The target is a DUF2764 domain-containing protein from the PVC group.

Target sequence: MSYYYLVASLPALVLGENPPVAPESFRFSCIGVLNESDLRDLDLILAGRADQGASEFAQSWFAADAQLRNAVARQRGTRLGVEARGYQKDHPGFSVSIEKAVTDAFAKGHPLERELTLDRTRWQLLDELTLKEPFGLPAVLAFAVKLQLATRWAQLKDEEGLKRVEDLVGKMEAQG

Starting binder sequence: DFREIVKKYLEKAMKLILRLEEIDPEKADELSRMASYLEHALEKGENDPKVREAAEEYMKKFEELEKRLDQ

In silico complex, binder last:
């Protein structure tokens, strides 16, 4: 099903900048436009339950994000000397590019760079999922996930705790 | 031993992140970011009193989150 009018109305999102629309306002725009099945998939994705979604997008996104999160757990397990097997979530398929992207993220010298690299990987995966139907459900659902990511980054930049850690890290690097 | 204490918290964080991914993915991502900062602090300033103080603040926030989830 094509959602041309809705997709054409969506603002551009930039990871690292304040999003121009609140998640609640975006969801409101989808009510009465998305059919019942597609709206349910949107709500499942927003709730972190893409695994229960019916669409190909929901299932593909679940698999990609689960693999990414599993790879993060494995990287942490290796660094801590802890077996990661008990911290892995089952998912279909396997992508070598996701594994490489997580390895590259953990090679960054600063934790903020690591987190940004992981979310840029998610952003790229979402773009790839829209290629088949650039004005269909994938574009709407990808926008929803991107909006969550951008909103979280806006909140992160405002948190006092992040400022303290960034200041402390800067002092440690200057001292030696 | 500070290094050993931080490692124990990070192991608990890995477990809590997995629980949270199905319940509150925003909190799971917050905890993952906290874990990344603790790892960095351990690598860059294990013996620096200011780094230890910042790390203890993060571990305290972790305990508060864990406590709310066990309600």
């Amino acid at each position: 099903m094509s959602y041309y009018y809705l997709v054409a109305s969506l603002p551009a999102l930039v990871l690292g900048e304040n999003p121009p629309v609140a998640p609640e306002s975006f969801r409101f725009s989808c009510i009465g436009v998305l059919n019942e099945s597609d709206l349910r998939d949107l709500d499942l994705i927003l709730a972190g339950r893409a695994d229960q979604g019916a669409s190909e997008f929901a299932q593909s996104w679940f698999a990609a994000d689960a693999q990414l999160r599993n790879a993060v757990a494995r990287q942490r397990g290796t660094r801590l000397g802890v077996e990661a097997r008990g911290y892995q979530k089952d998912h279909p398929g396997f992508s070598v590019s996701i594994e490489k992207a997580v390895t590259d993220a953990f090679a960054k010298g600063h934790p903020l760079e690591r987190e940004l690299t992981l979310d840029r990987t998610r952003w790229q995966l979402l773009d790839e999922l829209t290629l088949k139907e650039p004005f269909g459900l994938p574009a709407v659902l990808a926008f929803a996930v991107k909006l969550q990511l951008a909103t979280r980054w806006a909140q992160l930049k405002d948190e006092e705790g992040l400022k303290r850690v960034e200041d402390l890290v800067g002092k440690m690097e200057a001292q030696g | 031993d500070f290094r050993e204490i931080v490692k124990k918290y990070l192991e608990k964080a890995m477990k809590l992140i997995l629980r949270l991914e199905e319940i509150d993915p925003e909190k799971a991502d917050e905890l993952s970011r906290m874990a990344s900062y603790l790892e960095h602090a351990l690598e860059k300033g294990e013996n620096d009193p200011k780094v230890r103080e910042a790390a203890e603040e993060y571990m305290k926030k972790f305990e508060e989150l864990e406590k709310r989830l066990d309600q």

All structures and binding effects described here are computed, and none is measured.

A35V: predicted binding deteriorates versus the parent sequence, here the starting binder. A35, in binder helix 2, only grazes target R76, and valine makes no steady target contact. Binder E26 gains a salt bridge to target R152, but binder E21 loses one to target K89, and binder M14 and S36 lose some packing. The branched side chain may crowd its surroundings, and the change is dropped.

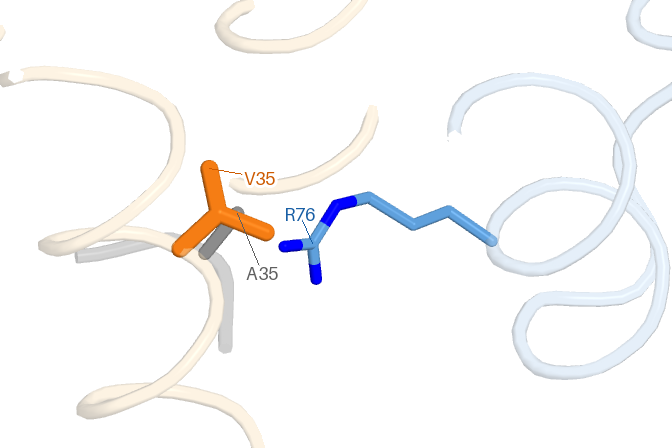
A35V beside target R76, with the old side chain in gray, the new one in orange and the target in blue. Here and below, any dashes link polar atoms that lie close in one sampled model; the text follows the consensus of the predictions, so the two can differ.

If E11D, L18Q, Y37R and K61R are tested together, the variant is expected to come out far behind the parent sequence. Beforehand, binder E11 and L18 in helix 1 cover target V82, Y87 and K89, binder Y37 in helix 2 meets target P111, L162 and V165, and binder K61 in helix 3 skims target G161. The variant cannot be placed reliably. Lost nonpolar packing is a plausible cause, though no change is isolated, and none is kept.

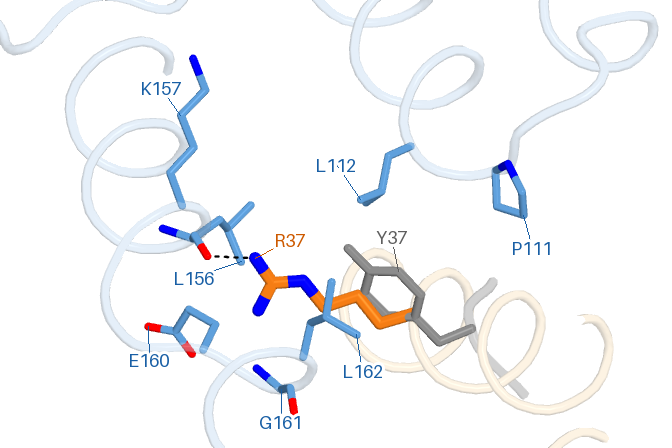
Y37R among target residues including P111, L112, E160 and L162.

A note on L10P: it weakens predicted affinity for the target. L10, in binder helix 1, rests against target L80, while the proline variant has no dependable binding geometry. Proline lacks the backbone NH that a helix needs, so it probably distorts helix 1 as well as removing the leucine contact. L10 stays.

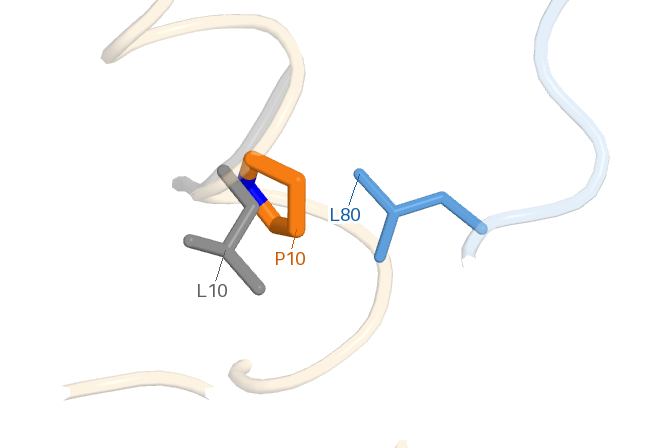
L10P near target L80, with the variant laid onto the earlier design's pose.

Under M14D, E21N, E26R and Y37N, predicted affinity goes down sharply. In the parent sequence, binder M14 lies against target A73, R76 and Y87, and binder E21 forms salt bridges with target R69 and K89. Binder E26 just reaches target R152, and binder Y37 covers the patch around target P111. The variant's position is uncertain. It loses nonpolar surface and two acids facing basic residues, any of which could matter, and all four changes are discarded.

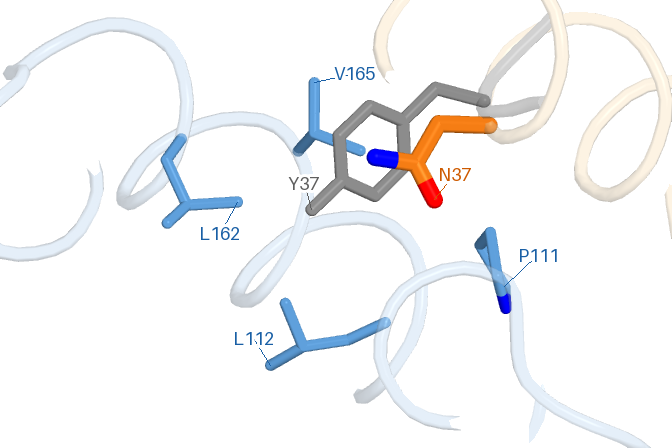
Y37N with target P111, L112, L162 and V165, the variant overlaid on the earlier pose.

Were the binder to take on E39K, the predicted result would be a large loss of binding. E39, in binder helix 2, lies along target R76 and pairs with the charges of target R76 and R114. With lysine, no convincing bound arrangement emerges. The likely reason is that reversing the charge turns attraction to these arginines into repulsion. The parent sequence stands.

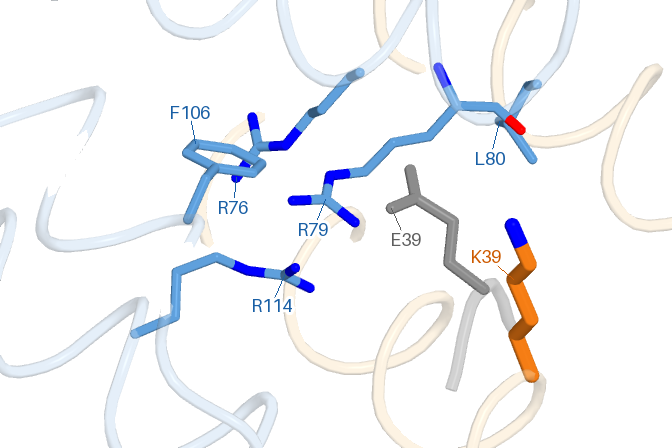
E39K with target R76, R79, L80, F106 and R114.

M14Q: modelled binding deteriorates versus the parent sequence. This helix 1 methionine fills the space by target A73, R76 and Y87, and the variant is too uncertainly placed to show what glutamine does there. Since the two side chains are similar in length, the result suggests that the site prefers a nonpolar group to an amide. The change is not adopted.

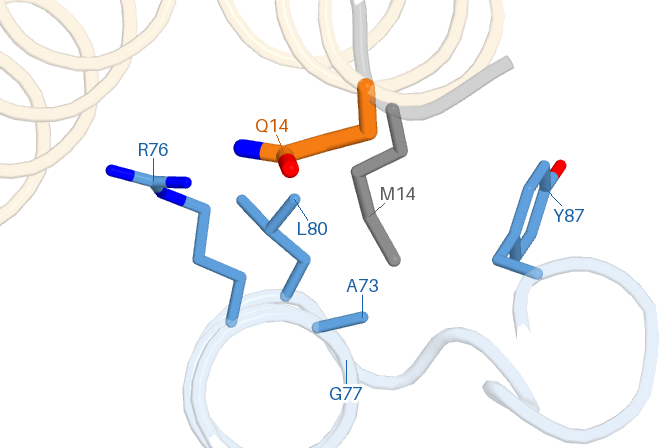
M14Q overlaid on the earlier pose, with target A73, R76, G77, L80 and Y87.

If E39D is tested, it is predicted to come out far ahead of the parent sequence. Aspartate keeps the salt bridges to target R76 and R114 and adds packing against target R79. Meanwhile, binder E11 loses contact with target V82, and binder S36 with target R114. The shorter acid may fit more comfortably among the arginines, although the contacts alone do not explain so large a gain. This variant becomes the parent sequence.

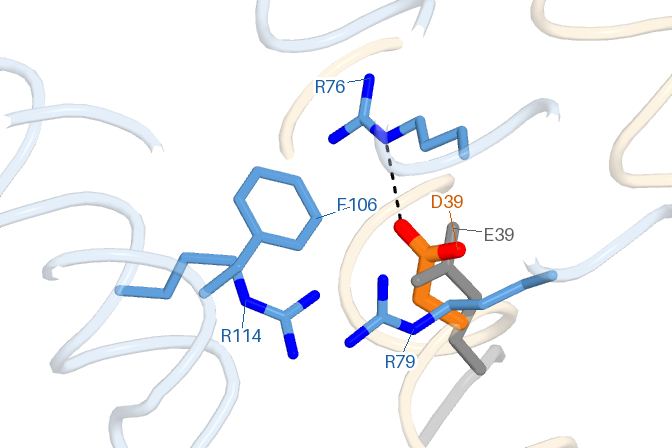
E39D with target R76, R79, F106 and R114.

As for Y37W, it weakens computed affinity for the target. In the current parent sequence, binder Y37 leans only on target P111, whereas tryptophan also reaches target H110 and V165. The wider contact does not account for the loss. The larger ring may be awkward to accommodate, and tyrosine is retained.

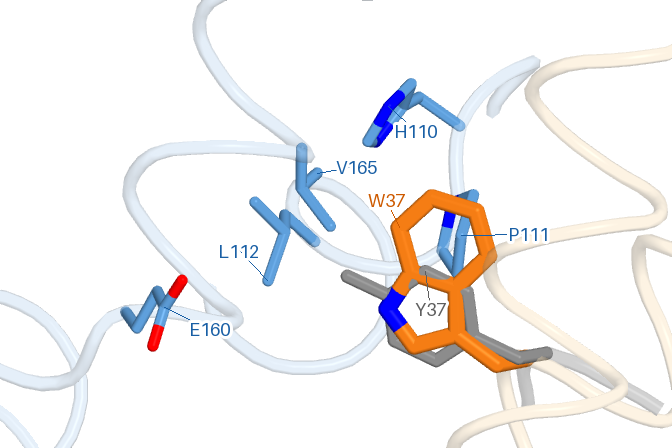
Y37W with target H110, P111, L112, E160 and V165.

Under P25L, predicted affinity for the target goes up. P25, early in binder helix 2, sits against target A47 and G48, while leucine contacts target G48 and R69. Binder E22 gains a salt bridge to target R49, and binder L18 and R33 gain packing on target Q88 and R152 respectively, though binder E21, S36 and D39 lose some. Leucine may help by reaching the aliphatic stem of target R69. The change is carried forward.

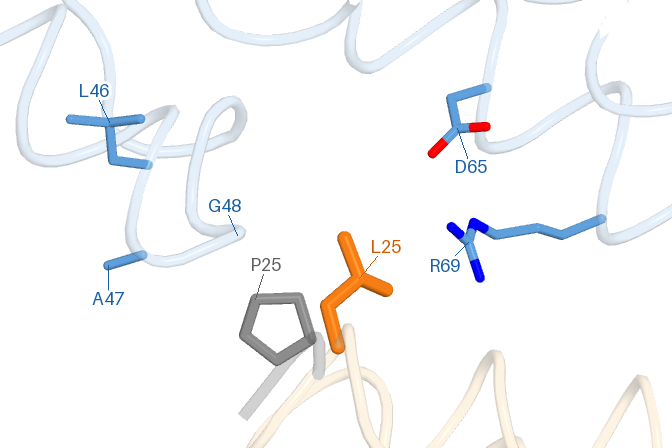
P25L with target L46, A47, G48, D65 and R69.

Were the binder to take on L18Y, the expected result would be little change in binding. This helix 1 leucine lies on target loop residues Y87 and Q88. Tyrosine keeps both and adds packing and a backbone hydrogen bond with target K89. Among other rearrangements, binder E11 loses a hydrogen bond to target Y87 and binder E21 a salt bridge to target R69, so gains and losses may cancel. The parent sequence is unchanged.

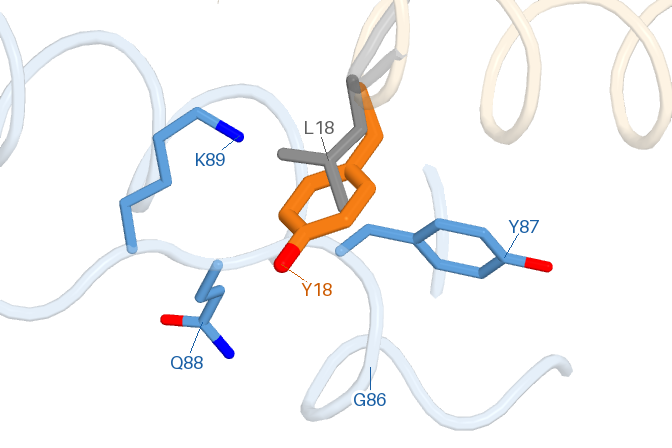
L18Y with target G86, Y87, Q88 and K89.

R68V: predicted binding holds about steady versus the parent sequence. Neither residue at this position in binder helix 3 has a lasting target contact, which fits the neutral result. Small shifts elsewhere, such as binder K50 approaching the like charge of target K171, have no apparent net effect. R68 stays.

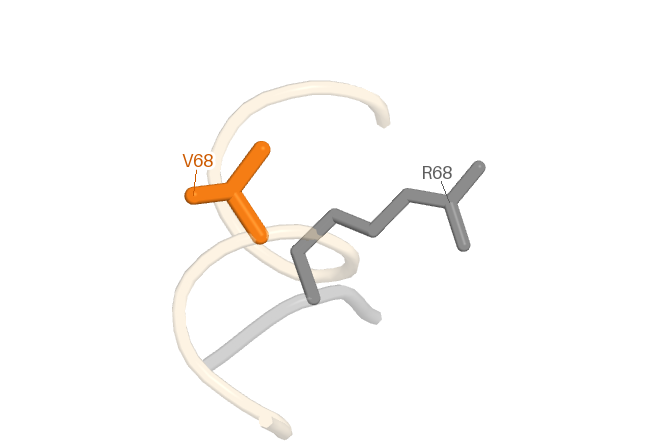
R68V, with the old binder laid onto the new pose and no target residue close enough to draw.

If M14L, L18Y, E26K and R33Y are tested together, the variant is predicted to finish ahead of the parent sequence. Binder R33, in helix 2, contacts target E115 and R152, placing two positive charges close together. Tyrosine removes that pairing, spreads across target P111, L112, E115, L156 and E160, and hydrogen bonds to the last of these. Binder L14 keeps target A73 and Y87 while exchanging R76 for V82. Binder Y18 again makes its backbone hydrogen bond with target K89, and binder K26 only brushes target Q155.

Y33 is a plausible contributor, particularly as L18Y is about neutral alone, but the gain cannot be assigned to any one change. All four enter the parent sequence.

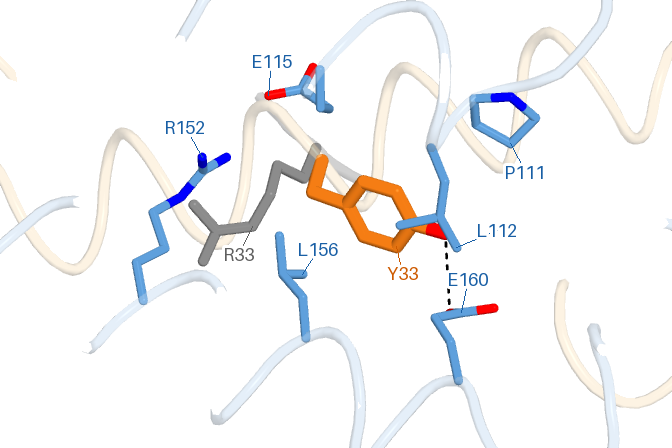
R33Y with target P111, L112, E115, R152, L156 and E160.

A note on A35K: it greatly weakens predicted affinity for the target. The binder's alanine sits at the edge of target R76, and the lysine variant settles into no trustworthy pose. A long, positive side chain may be both crowded and repelled here, and crowding would also fit the loss with valine. A35 is kept.

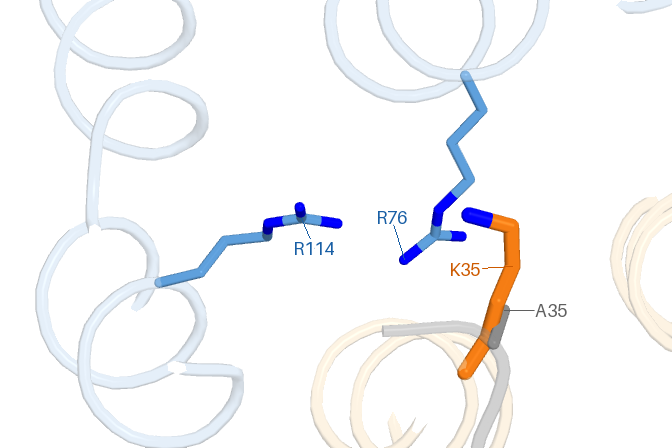
A35K overlaid on the earlier pose, with target R76 and R114.

Under L25Q, A35Q, E43Q and Y58G, computed affinity drops steeply. Binder Q25 retains the contacts with target G48 and R69, and binder position 43 stays marginal to target R79. Binder Q35 gains a hydrogen bond to target R76, while glycine at 58 removes the one from helix 3 to target E160. The binder shifts, and its Y18 lets go of target K89. Bulk at position 35, polarity at 25 or a helix loosened by glycine could each contribute. None of the changes is kept.

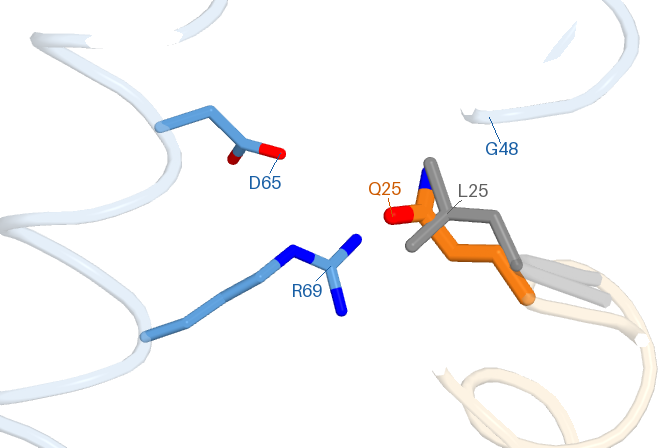
L25Q with target G48, D65 and R69.

Were the binder to take on K15E, the modelled result would be essentially no change in binding. Both side chains at this helix 1 position rest on target Y87, which suggests that the aliphatic stem matters more than the charge at its tip. Binder S36 loses a hydrogen bond to target E115 without evident cost. K15 remains.

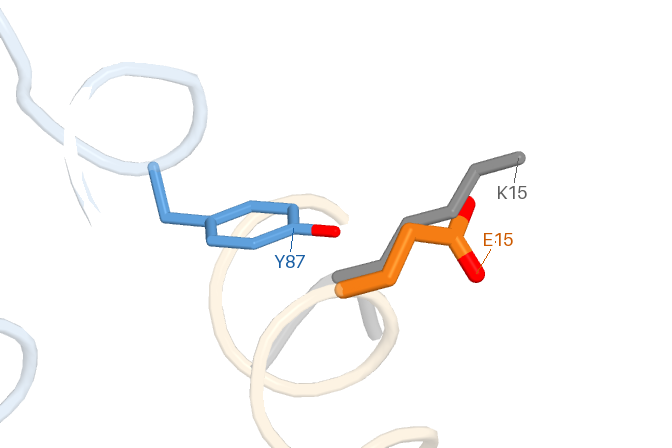
K15E beside target Y87.

I23V: predicted binding stays roughly level with the parent sequence. Neither side chain, at the end of binder helix 1, steadily touches the target, so removing a carbon probably matters little to the interface. The change is not taken up.

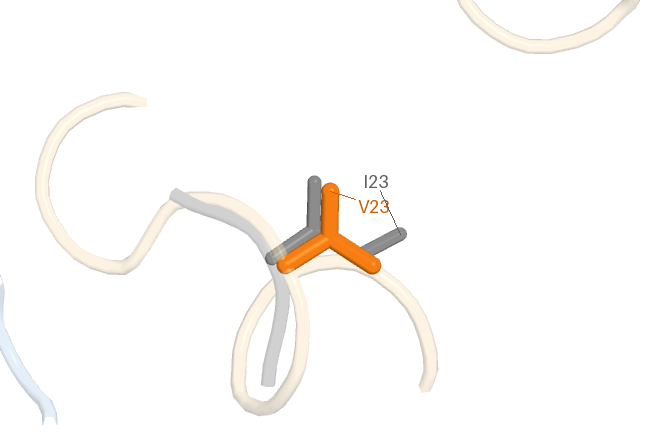
I23V, with no target residue near enough to draw.

The best design overall carries M14L, L18Y, P25L, E26K, R33Y and E39D. It is predicted to bind far better than the starting binder, and its interface is modelled with confidence.

Final binder sequence: DFREIVKKYLEKALKLIYRLEEIDLKKADELSYMASYLDHALEKGENDPKVREAAEEYMKKFEELEKRLDQ

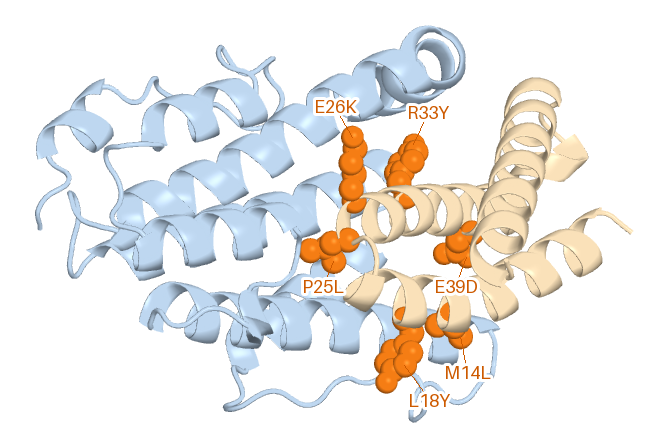
The whole final complex, with the target in pale blue, the binder in pale orange and side chains that differ from the start as orange spheres.

The predictions favor a binder that meets the target's arginines with acids and small polar residues. The clearest case is binder position 39, where aspartate does far better than glutamate and lysine far worse. In the final model, binder D39 pairs with target R79 and R114, binder E21 and D29 pair with target R69, and binder S32 and S36 hydrogen bond to target R76.

Around these polar contacts, the predictions favor nonpolar and aromatic packing. Binder L10 covers target L80, binder L14 meets target A73, V82 and Y87, and binder L25 lies against target G48 and R69. Leucine and tyrosine serve about equally at binder position 18, beside the target's Y87 loop. Binder Y33, Y37 and H40 gather around target P111, and binder Y33 and Y58 hydrogen bond to target E160, although support for L14 and Y33 comes only from a combined variant.

The predictions argue against a positive charge at binder position 39, proline at 10, a polar residue at 14, tryptophan at 37 and side chains larger than alanine at 35. Binder positions 15, 23 and 68 tolerate the changes tried without benefiting from them.